Engineer: The target is a ribosome-associated protein from Mycoplasmatota, possibly just one domain of it: MKIVRIDTEFITLGQFLKFTGLIDSGAMAKVFLQDHFVLINGEKEQRRGKKLYPGTQLSINNEVFRVESQ

The starting binder is a nanobody, numbered sequentially along its chain: QVQLQESGGGLVQPGGSLRLSCAASGDISGILRVGWYRQAPGHQRELVAVKYVISRTNYTESVKGRFTISRDNARKMVYLQMNSLKPEDTAVYYCNAADLIFRPNDYDEYNYWGQGTQVTVSS

The predicted pose of the binder on its target:
């Protein structure tokens, strides 16, 4: 499991994908979410604007992440 | 804290190969990017290869096709396979691990470094 630290109230799923290096630009987020199986707290998510707060768990391509505050 | 220790450097003939290893210890759960840098005498430290933990790999142009960065998550190891070595590859090679923190307009980056391992390619 990987820890993604944020110094903000939340990070959006689109920002998360860019920040972790899964996509090169925010414009690619919609395509990525259509083509990949992404779970947020165990439920499939395809909205790039989904807000991810500290404590959120994500599963992307069998890699598990947790968002945590700084 | 993260501690990094390189190994595998040495003296090699032009056209030869070496595999550098980097052993990580401590809590690496927050490390999102790993890489190798090098520094030759009289030069600034330069990027050689970088790998995001899930996907992207990037190389400096002078090593593309010759060097390969890889990772073994279970053993907490990062490797640099160096083939077709040239005298200009002579440098101290440093393992790097980056702890990234998301911020409103950018990110903060804290870098952990090993002590370096010497690679010398004879002329």
């Amino acid at each position: 499991m990987k820890i993604v630290r944020i110094d903000t109230e939340f990070i959006t799923l689109g920002q998360f994908l860019k920040f972790t290096g899964l996509i090169d630009s925010g414009a690619m987020a919609k395509v990525f979410l259509q083509d990949h199986f992404v779970l947020i707290n165990g439920e499939k998510e395809q909205r790039r604007g989904k807000k991810l707060y500290p404590g959120t768990q994500l599963s992307i391509n069998n890699e598990v992440f947790r968002v945590e505050s700084q | 804290q993260v501690q990094l220790q390189e190994s595998g450097g040495g003296l090699v003939q032009p056209g030869g190969s070496l595999r550098l290893s980097c052993a990580a210890s401590g809590d690496i759960s927050g490390i999102l990017r790993v890489g190798w840098y090098r520094q030759a005498p009289g030069h600034q430290r330069e990027l050689v290869a970088v790998k995001y933990v899930i996907s992207r790999t990037n190389y400096t142009e002078s090593v593309k096709g010759r060097f390969t960065i890889s990772r073994d998550n279970a053993r907490k190891m990062v490797y640099l396979q160096m083939n077709s070595l040239k005298p200009e590859d002579t440098a101290v090679y440093y393992c790097n691990a980056a702890d990234l923190i998301f911020r409103p307009n950018d990110y903060d980056e804290y870098n952990y470094w090993g002590q370096g391992t010497q690679v010398t390619v004879s002329s």

Analyst: Every structure and outcome here is computed, so the verdicts reflect predictions rather than measured binding.

Engineer: What does the first trial, Gly30→Leu in the binder's CDR1, do?

Analyst: Predicted affinity is lower. Glycine only grazes target Ile3 and Arg5, and with leucine the binder has no dependable placement. A bulky hydrophobic side chain may fit poorly here. The starting design remains the parent sequence.

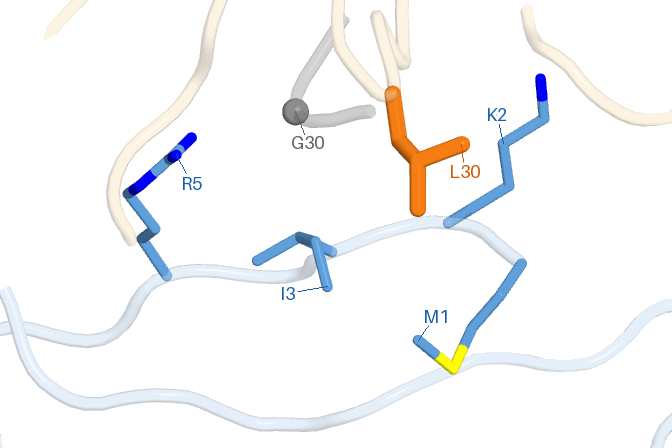
Gly30→Leu near target Ile3 and Arg5, with the old side chain gray, the new one orange and target residues blue. Dashes in these pictures mark polar contacts in a single prediction; the discussion ignores those that don't recur across predictions.

Engineer: What about Gly30→Ser, with Ile101→Thr and Arg103→Lys in CDR3?

Analyst: The predicted effect is positive, and this becomes the parent sequence. Ser30 packs against target Ile3. Thr101 keeps isoleucine's contacts with target Arg5, Ile6 and Gln70 and adds Asp7, while Lys103 preserves the salt bridge to Asp7. Small hydroxyl groups may suit this partly polar surface, but no single mutation can take the credit.

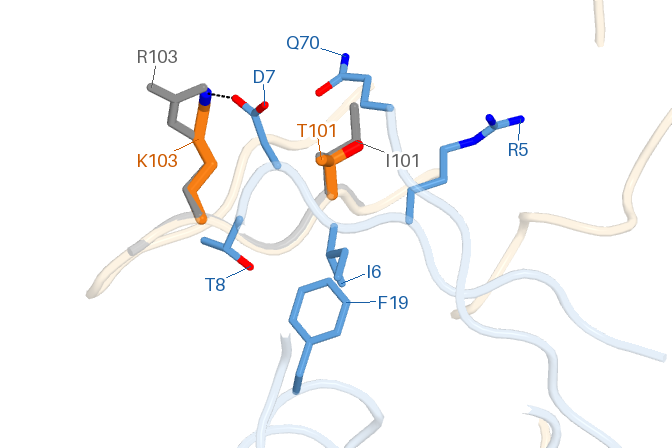
Ile101→Thr and Arg103→Lys beside target Arg5, Ile6, Asp7 and Gln70.

Engineer: And Ile31→Thr in CDR1 with Tyr107→Ser in CDR3?

Analyst: The pair is predicted to be very harmful. Ile31 hardly reaches target Lys2, whereas Tyr107 rests against target Phe19, an aromatic contact serine cannot reproduce. No convincing complex emerges, and either mutation could be responsible.

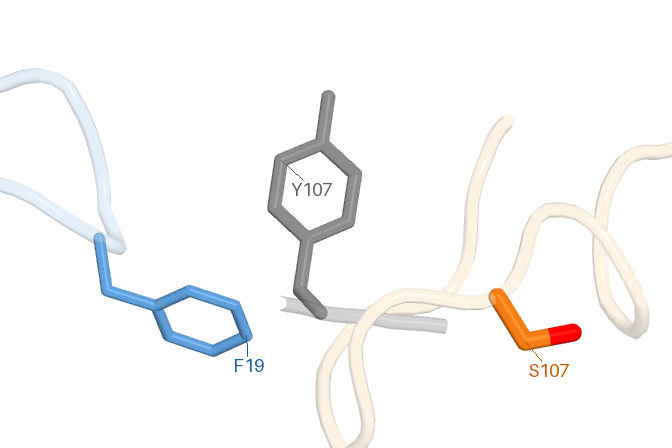
Tyr107→Ser overlaid on the parent complex at target Phe19.

Engineer: How do Val53→Pro and Ile54→Leu fare in CDR2?

Analyst: Predicted affinity is higher, so both join the parent sequence. Valine merely brushed target Lys2, but proline packs on target Leu22 and Phe65. Leu54 retains target Leu22 and Glu63, trades Phe65 for Phe32 and Ile60, and adds a backbone hydrogen bond with Glu63. Meanwhile binder Leu32 shifts from target Phe19 to Lys2, and binder Ser55 loses its hydrogen bond to target Gly21. Together the mutations probably fit this hydrophobic patch better.

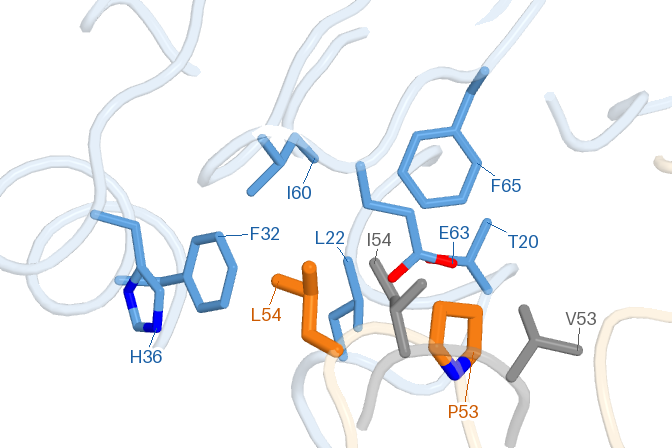
Val53→Pro and Ile54→Leu among target Leu22, Phe32, Ile60, Glu63 and Phe65.

Engineer: What happens with Ser30→Asn?

Analyst: It is predicted to be harmless, with no real gain. Serine now lies against target Arg5, and asparagine does the same. Modest polar side chains seem acceptable here, and the parent sequence keeps serine.

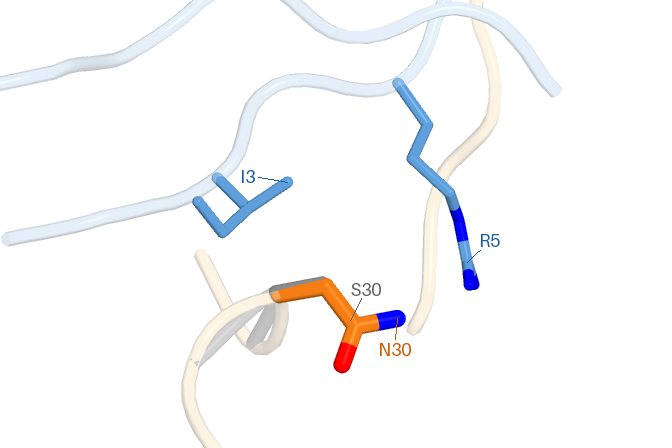
Ser30→Asn next to target Ile3 and Arg5.

Engineer: What does Ile31→Thr do alone?

Analyst: The predicted effect is strongly negative. The binder loses any reliable placement, which isoleucine's faint contact with target Lys2 does not explain. Its hydrophobic side chain might support the shape of CDR1. This mutation could also account for the earlier result with Tyr107→Ser.

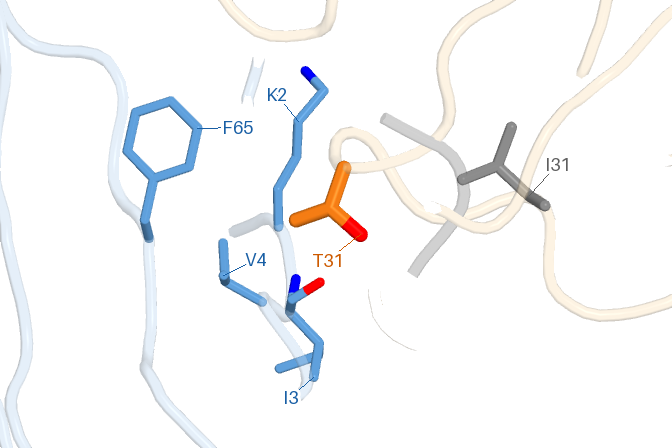
Ile31→Thr overlaid on the parent complex near target Lys2, Ile3 and Val4.

Engineer: How about Asn58→Lys in CDR2?

Analyst: It is predicted to be helpful and is carried forward. Asparagine had no lasting target contact, while the longer, positively charged lysine forms a salt bridge with target Asp24. That pairing likely outweighs binder Arg56's lost packing on target Gly21.

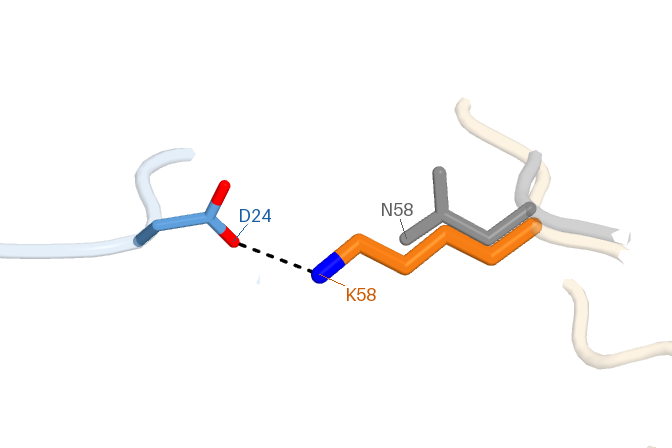
Asn58→Lys beside target Asp24.

Engineer: And Thr101→Ala?

Analyst: Predicted affinity is much lower. Threonine packs on target Arg5, Ile6 and Gln70 and hydrogen-bonds to Gln70, but alanine yields no credible arrangement. Since isoleucine also docked here, lost branched bulk may matter as well as the lost hydroxyl.

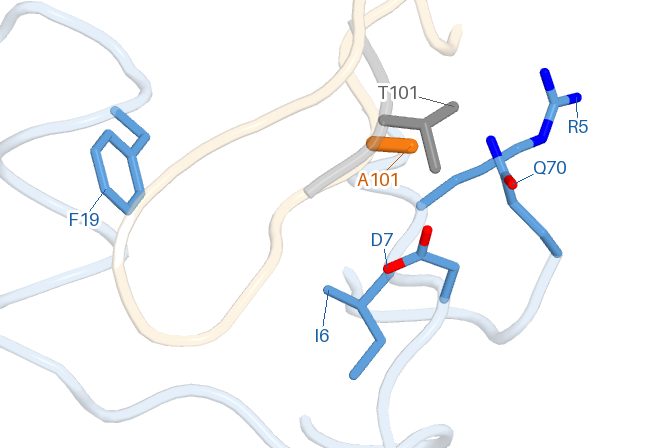
Thr101→Ala near target Arg5, Ile6 and Gln70.

Engineer: What comes of Phe102→Gln in CDR3?

Analyst: The predicted effect is sharply negative. Phenylalanine nestles among target Ile6, Thr8, Ile11, Gln15 and Phe19, while its backbone hydrogen-bonds to those of Arg5 and Asp7. With glutamine, the binding geometry is uncertain. A flexible amide is probably a poor substitute for a ring in this largely hydrophobic pocket.

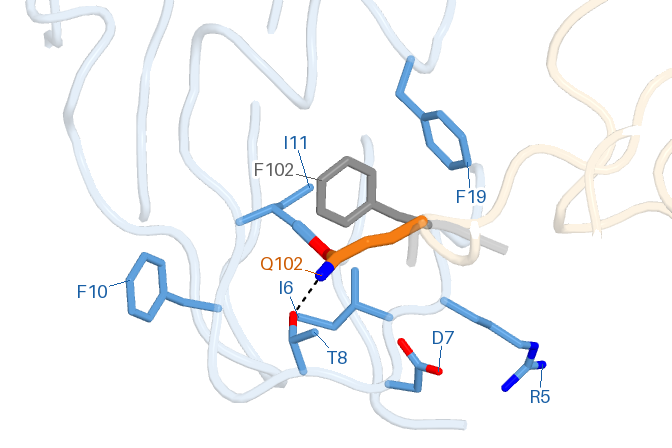
Phe102→Gln among target Ile6, Thr8, Ile11 and Phe19.

Engineer: What if Ser29→Gly in CDR1 comes with Leu54→Ile and Lys58→Tyr?

Analyst: That combination is predicted to be highly harmful, and no trustworthy complex forms. Ser29 pairs its backbone with target Ile3, which a more flexible glycine might loosen. Isoleucine may disturb Leu54's fit against target Leu22, Ile60 and Glu63, though it docked in earlier designs. Tyrosine lacks the charge for target Asp24. Their shares cannot be separated.

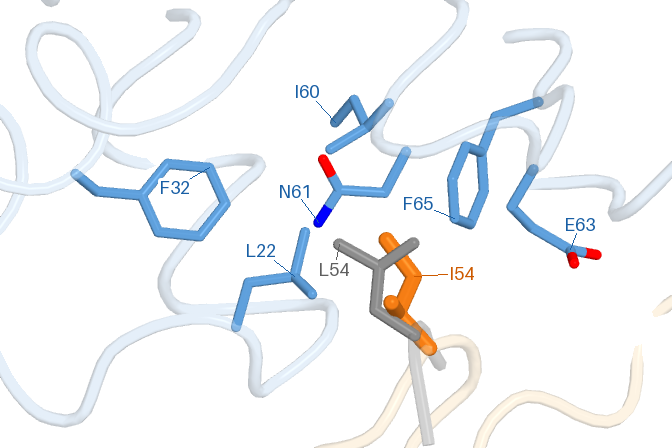
Leu54→Ile near target Leu22, Ile60 and Glu63.

Engineer: And Leu32→Tyr in CDR1 with Leu54→Val?

Analyst: Predicted affinity falls steeply. The binder docks differently, with residue 32 leaving target Lys2 and Val4 for Phe19. Residue 54 abandons target Leu22, Ile60 and Glu63 for Lys2 and Thr20, making a backbone hydrogen bond to Lys2. These new contacts apparently fail to replace the leucines' packing.

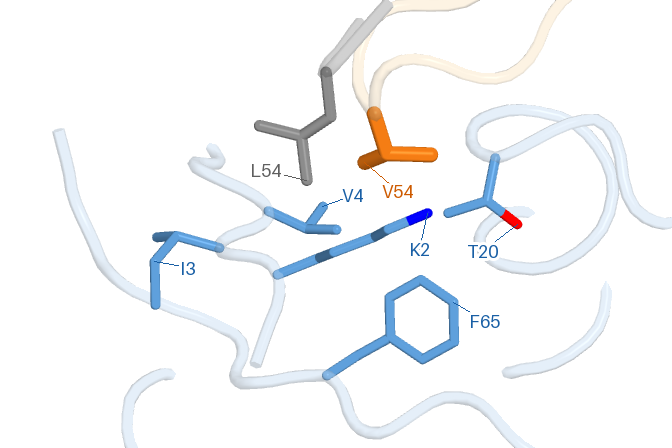
Leu54→Val in superimposed binders, near target Lys2, Val4 and Thr20.

Engineer: How does Leu54→Tyr with Phe102→Trp turn out?

Analyst: The predicted effect is heavily negative. Trp102 keeps phenylalanine's contacts. Tyr54 retains target Leu22 and hydrogen-bonds to Asn61, but gives up Ile60 and Glu63. Binder Pro53 loses target Phe65, binder Leu32 swaps target Lys2 and Val4 for Phe19, and binder Asp108 approaches the similarly charged target Asp7. The contacts cast more suspicion on tyrosine, without clearing tryptophan.

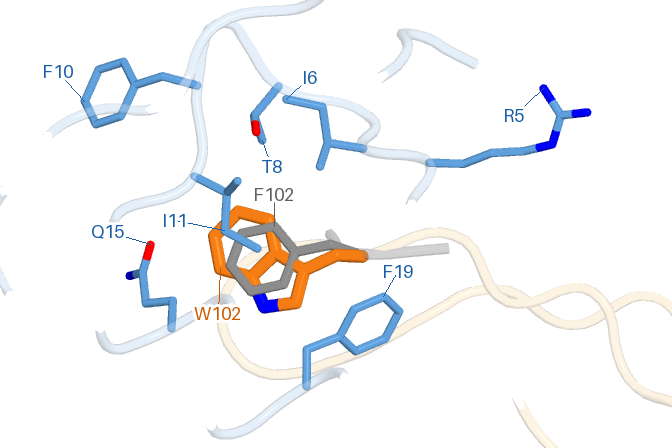
Phe102→Trp among target Ile6, Thr8, Ile11, Gln15 and Phe19.

Engineer: What about Leu32→Asn, Pro53→Ala and Phe102→Ser together?

Analyst: Predicted affinity is far lower, with no settled binding mode. The parent's Leu32 covers target Lys2 and Val4, Pro53 meets target Phe65, and Phe102 fills its pocket. Each replacement removes nonpolar surface, so any of them could contribute.

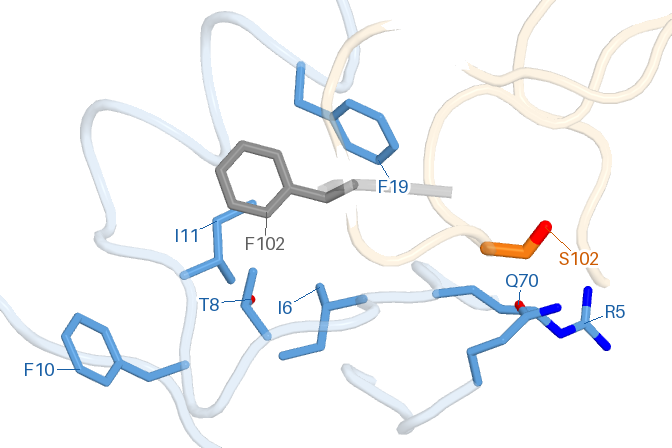
Phe102→Ser overlaid on the parent complex near target Ile6, Ile11 and Phe19.

Engineer: And Phe102→Asn with Lys103→Leu?

Analyst: They are predicted to be severely harmful. The complex is poorly defined. Asparagine offers a small polar group to the pocket by target Ile11 and Phe19, and leucine cannot maintain the salt bridge to target Asp7. Either loss might be enough.

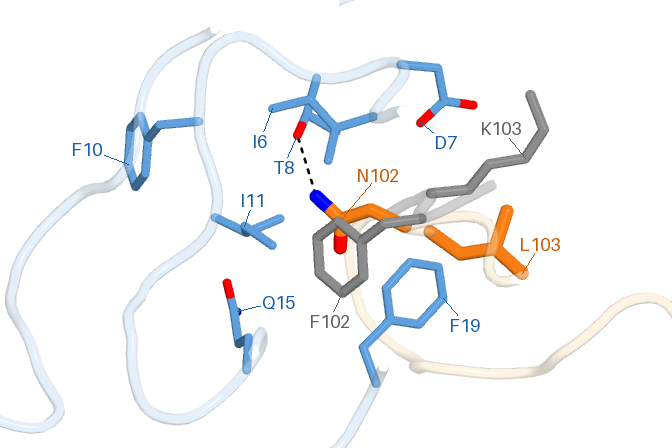
Phe102→Asn and Lys103→Leu near target Asp7, Ile11 and Phe19.

Engineer: What does Leu32→Val do?

Analyst: It has a large negative predicted effect. Valine still touches target Lys2 but no longer reaches Val4. Both side chains are hydrophobic, so leucine's length and branching appear to matter.

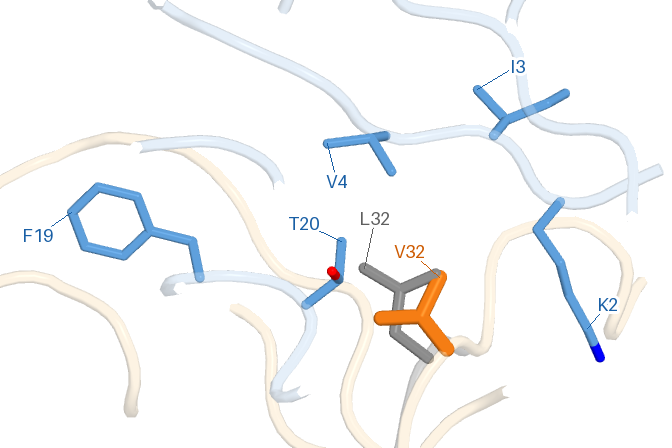
Leu32→Val beside target Lys2 and Val4.

Engineer: How does Phe102→Ile compare?

Analyst: Predicted affinity is considerably lower. Isoleucine keeps the backbone hydrogen bonds and touches target Val4, Ile11 and Phe19, but loses Ile6, Thr8 and Gln15. Binder Leu100 also comes off target Phe19. Hydrophobicity alone seems insufficient without the ring's broad, flat shape.

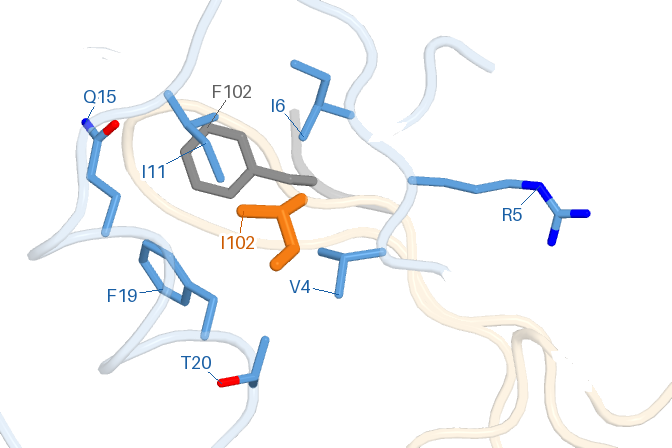
Phe102→Ile among target Val4, Ile6, Ile11, Gln15 and Phe19.

Engineer: And Tyr52→Gly with Leu54→Gly in CDR2?

Analyst: The predicted effect is negative. Residue 52 loses its packing on target Gly21, and residue 54 exchanges its usual contacts for a backbone hydrogen bond to target Thr20. Binder Leu32 and Pro53 lose their packing too, and binder Asp108 nears target Asp7. Lost packing is a plausible cause, though the contacts don't explain why this costs less than some gentler mutations.

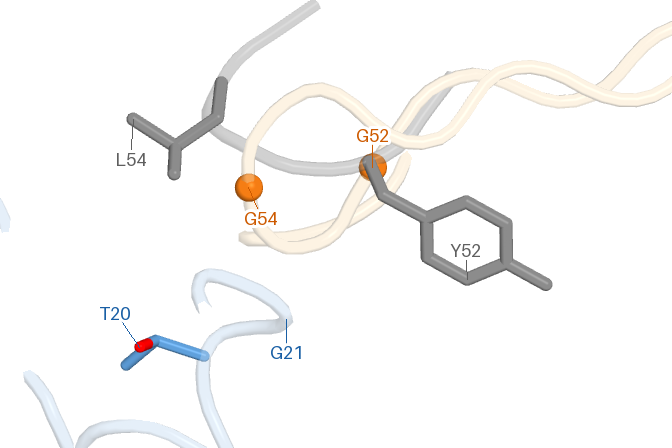
Tyr52→Gly and Leu54→Gly in superimposed binders, near target Thr20 and Gly21.

Engineer: What happens with Leu54→Phe?

Analyst: It is predicted to be very harmful. The ring keeps target Leu22, Ile60 and Glu63 and adds Asn61 and Phe65, but the backbone hydrogen bond to Glu63 disappears. Binder Leu32, Tyr52 and Pro53 lose target Val4, Gly21 and Phe65, respectively. The larger group may gain its contacts at its neighbors' expense.

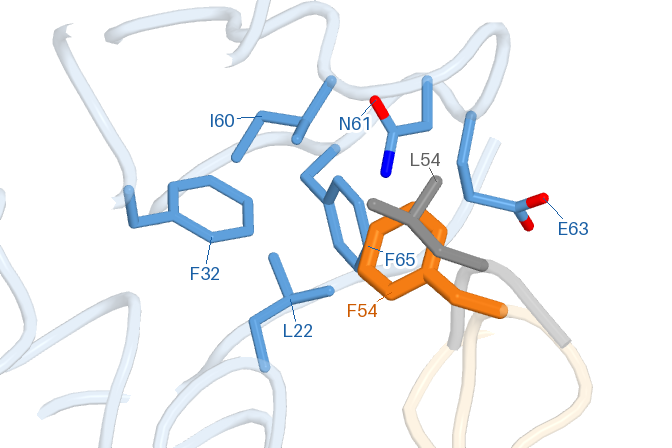
Leu54→Phe among target Leu22, Ile60, Asn61, Glu63 and Phe65.

Engineer: Which design is best overall?

Analyst: The one carrying Gly30→Ser, Val53→Pro, Ile54→Leu, Asn58→Lys, Ile101→Thr and Arg103→Lys. Its predicted affinity is far higher than the start's, with moderate confidence in the modelled interface. Its sequence is: QVQLQESGGGLVQPGGSLRLSCAASGDISSILRVGWYRQAPGHQRELVAVKYPLSRTKYTESVKGRFTISRDNARKMVYLQMNSLKPEDTAVYYCNAADLTFKPNDYDEYNYWGQGTQVTVSS

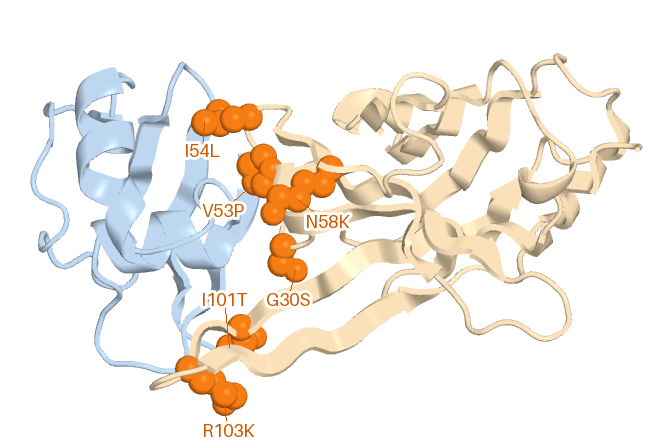
The final complex, with the target pale blue, the binder pale orange and side chains that differ from the start as orange spheres.

Engineer: So what does this target want from a binder?

Analyst: In CDR3, the predictions favor phenylalanine at 102, filling the pocket between the target's Ile6 strand and Phe19 helix while pairing its backbone with Arg5 and Asp7. Branched Thr101 sits beside it, and binder Asp99 and Lys103 complement target Arg5 and Asp7.

In CDR2, they favor Pro53 with Leu54 against the target's Leu22, Ile60 and Phe65 patch, and positive charge at 58, joining binder Arg56 at target Asp24. In CDR1, they favor Ser29's backbone pairing with target Ile3, a small or modest polar residue at 30, isoleucine at 31 and leucine at 32.

They argue against leucine at 30, threonine at 31, valine at 32, alanine at 101, phenylalanine at 54, and polar or aliphatic replacements at 102.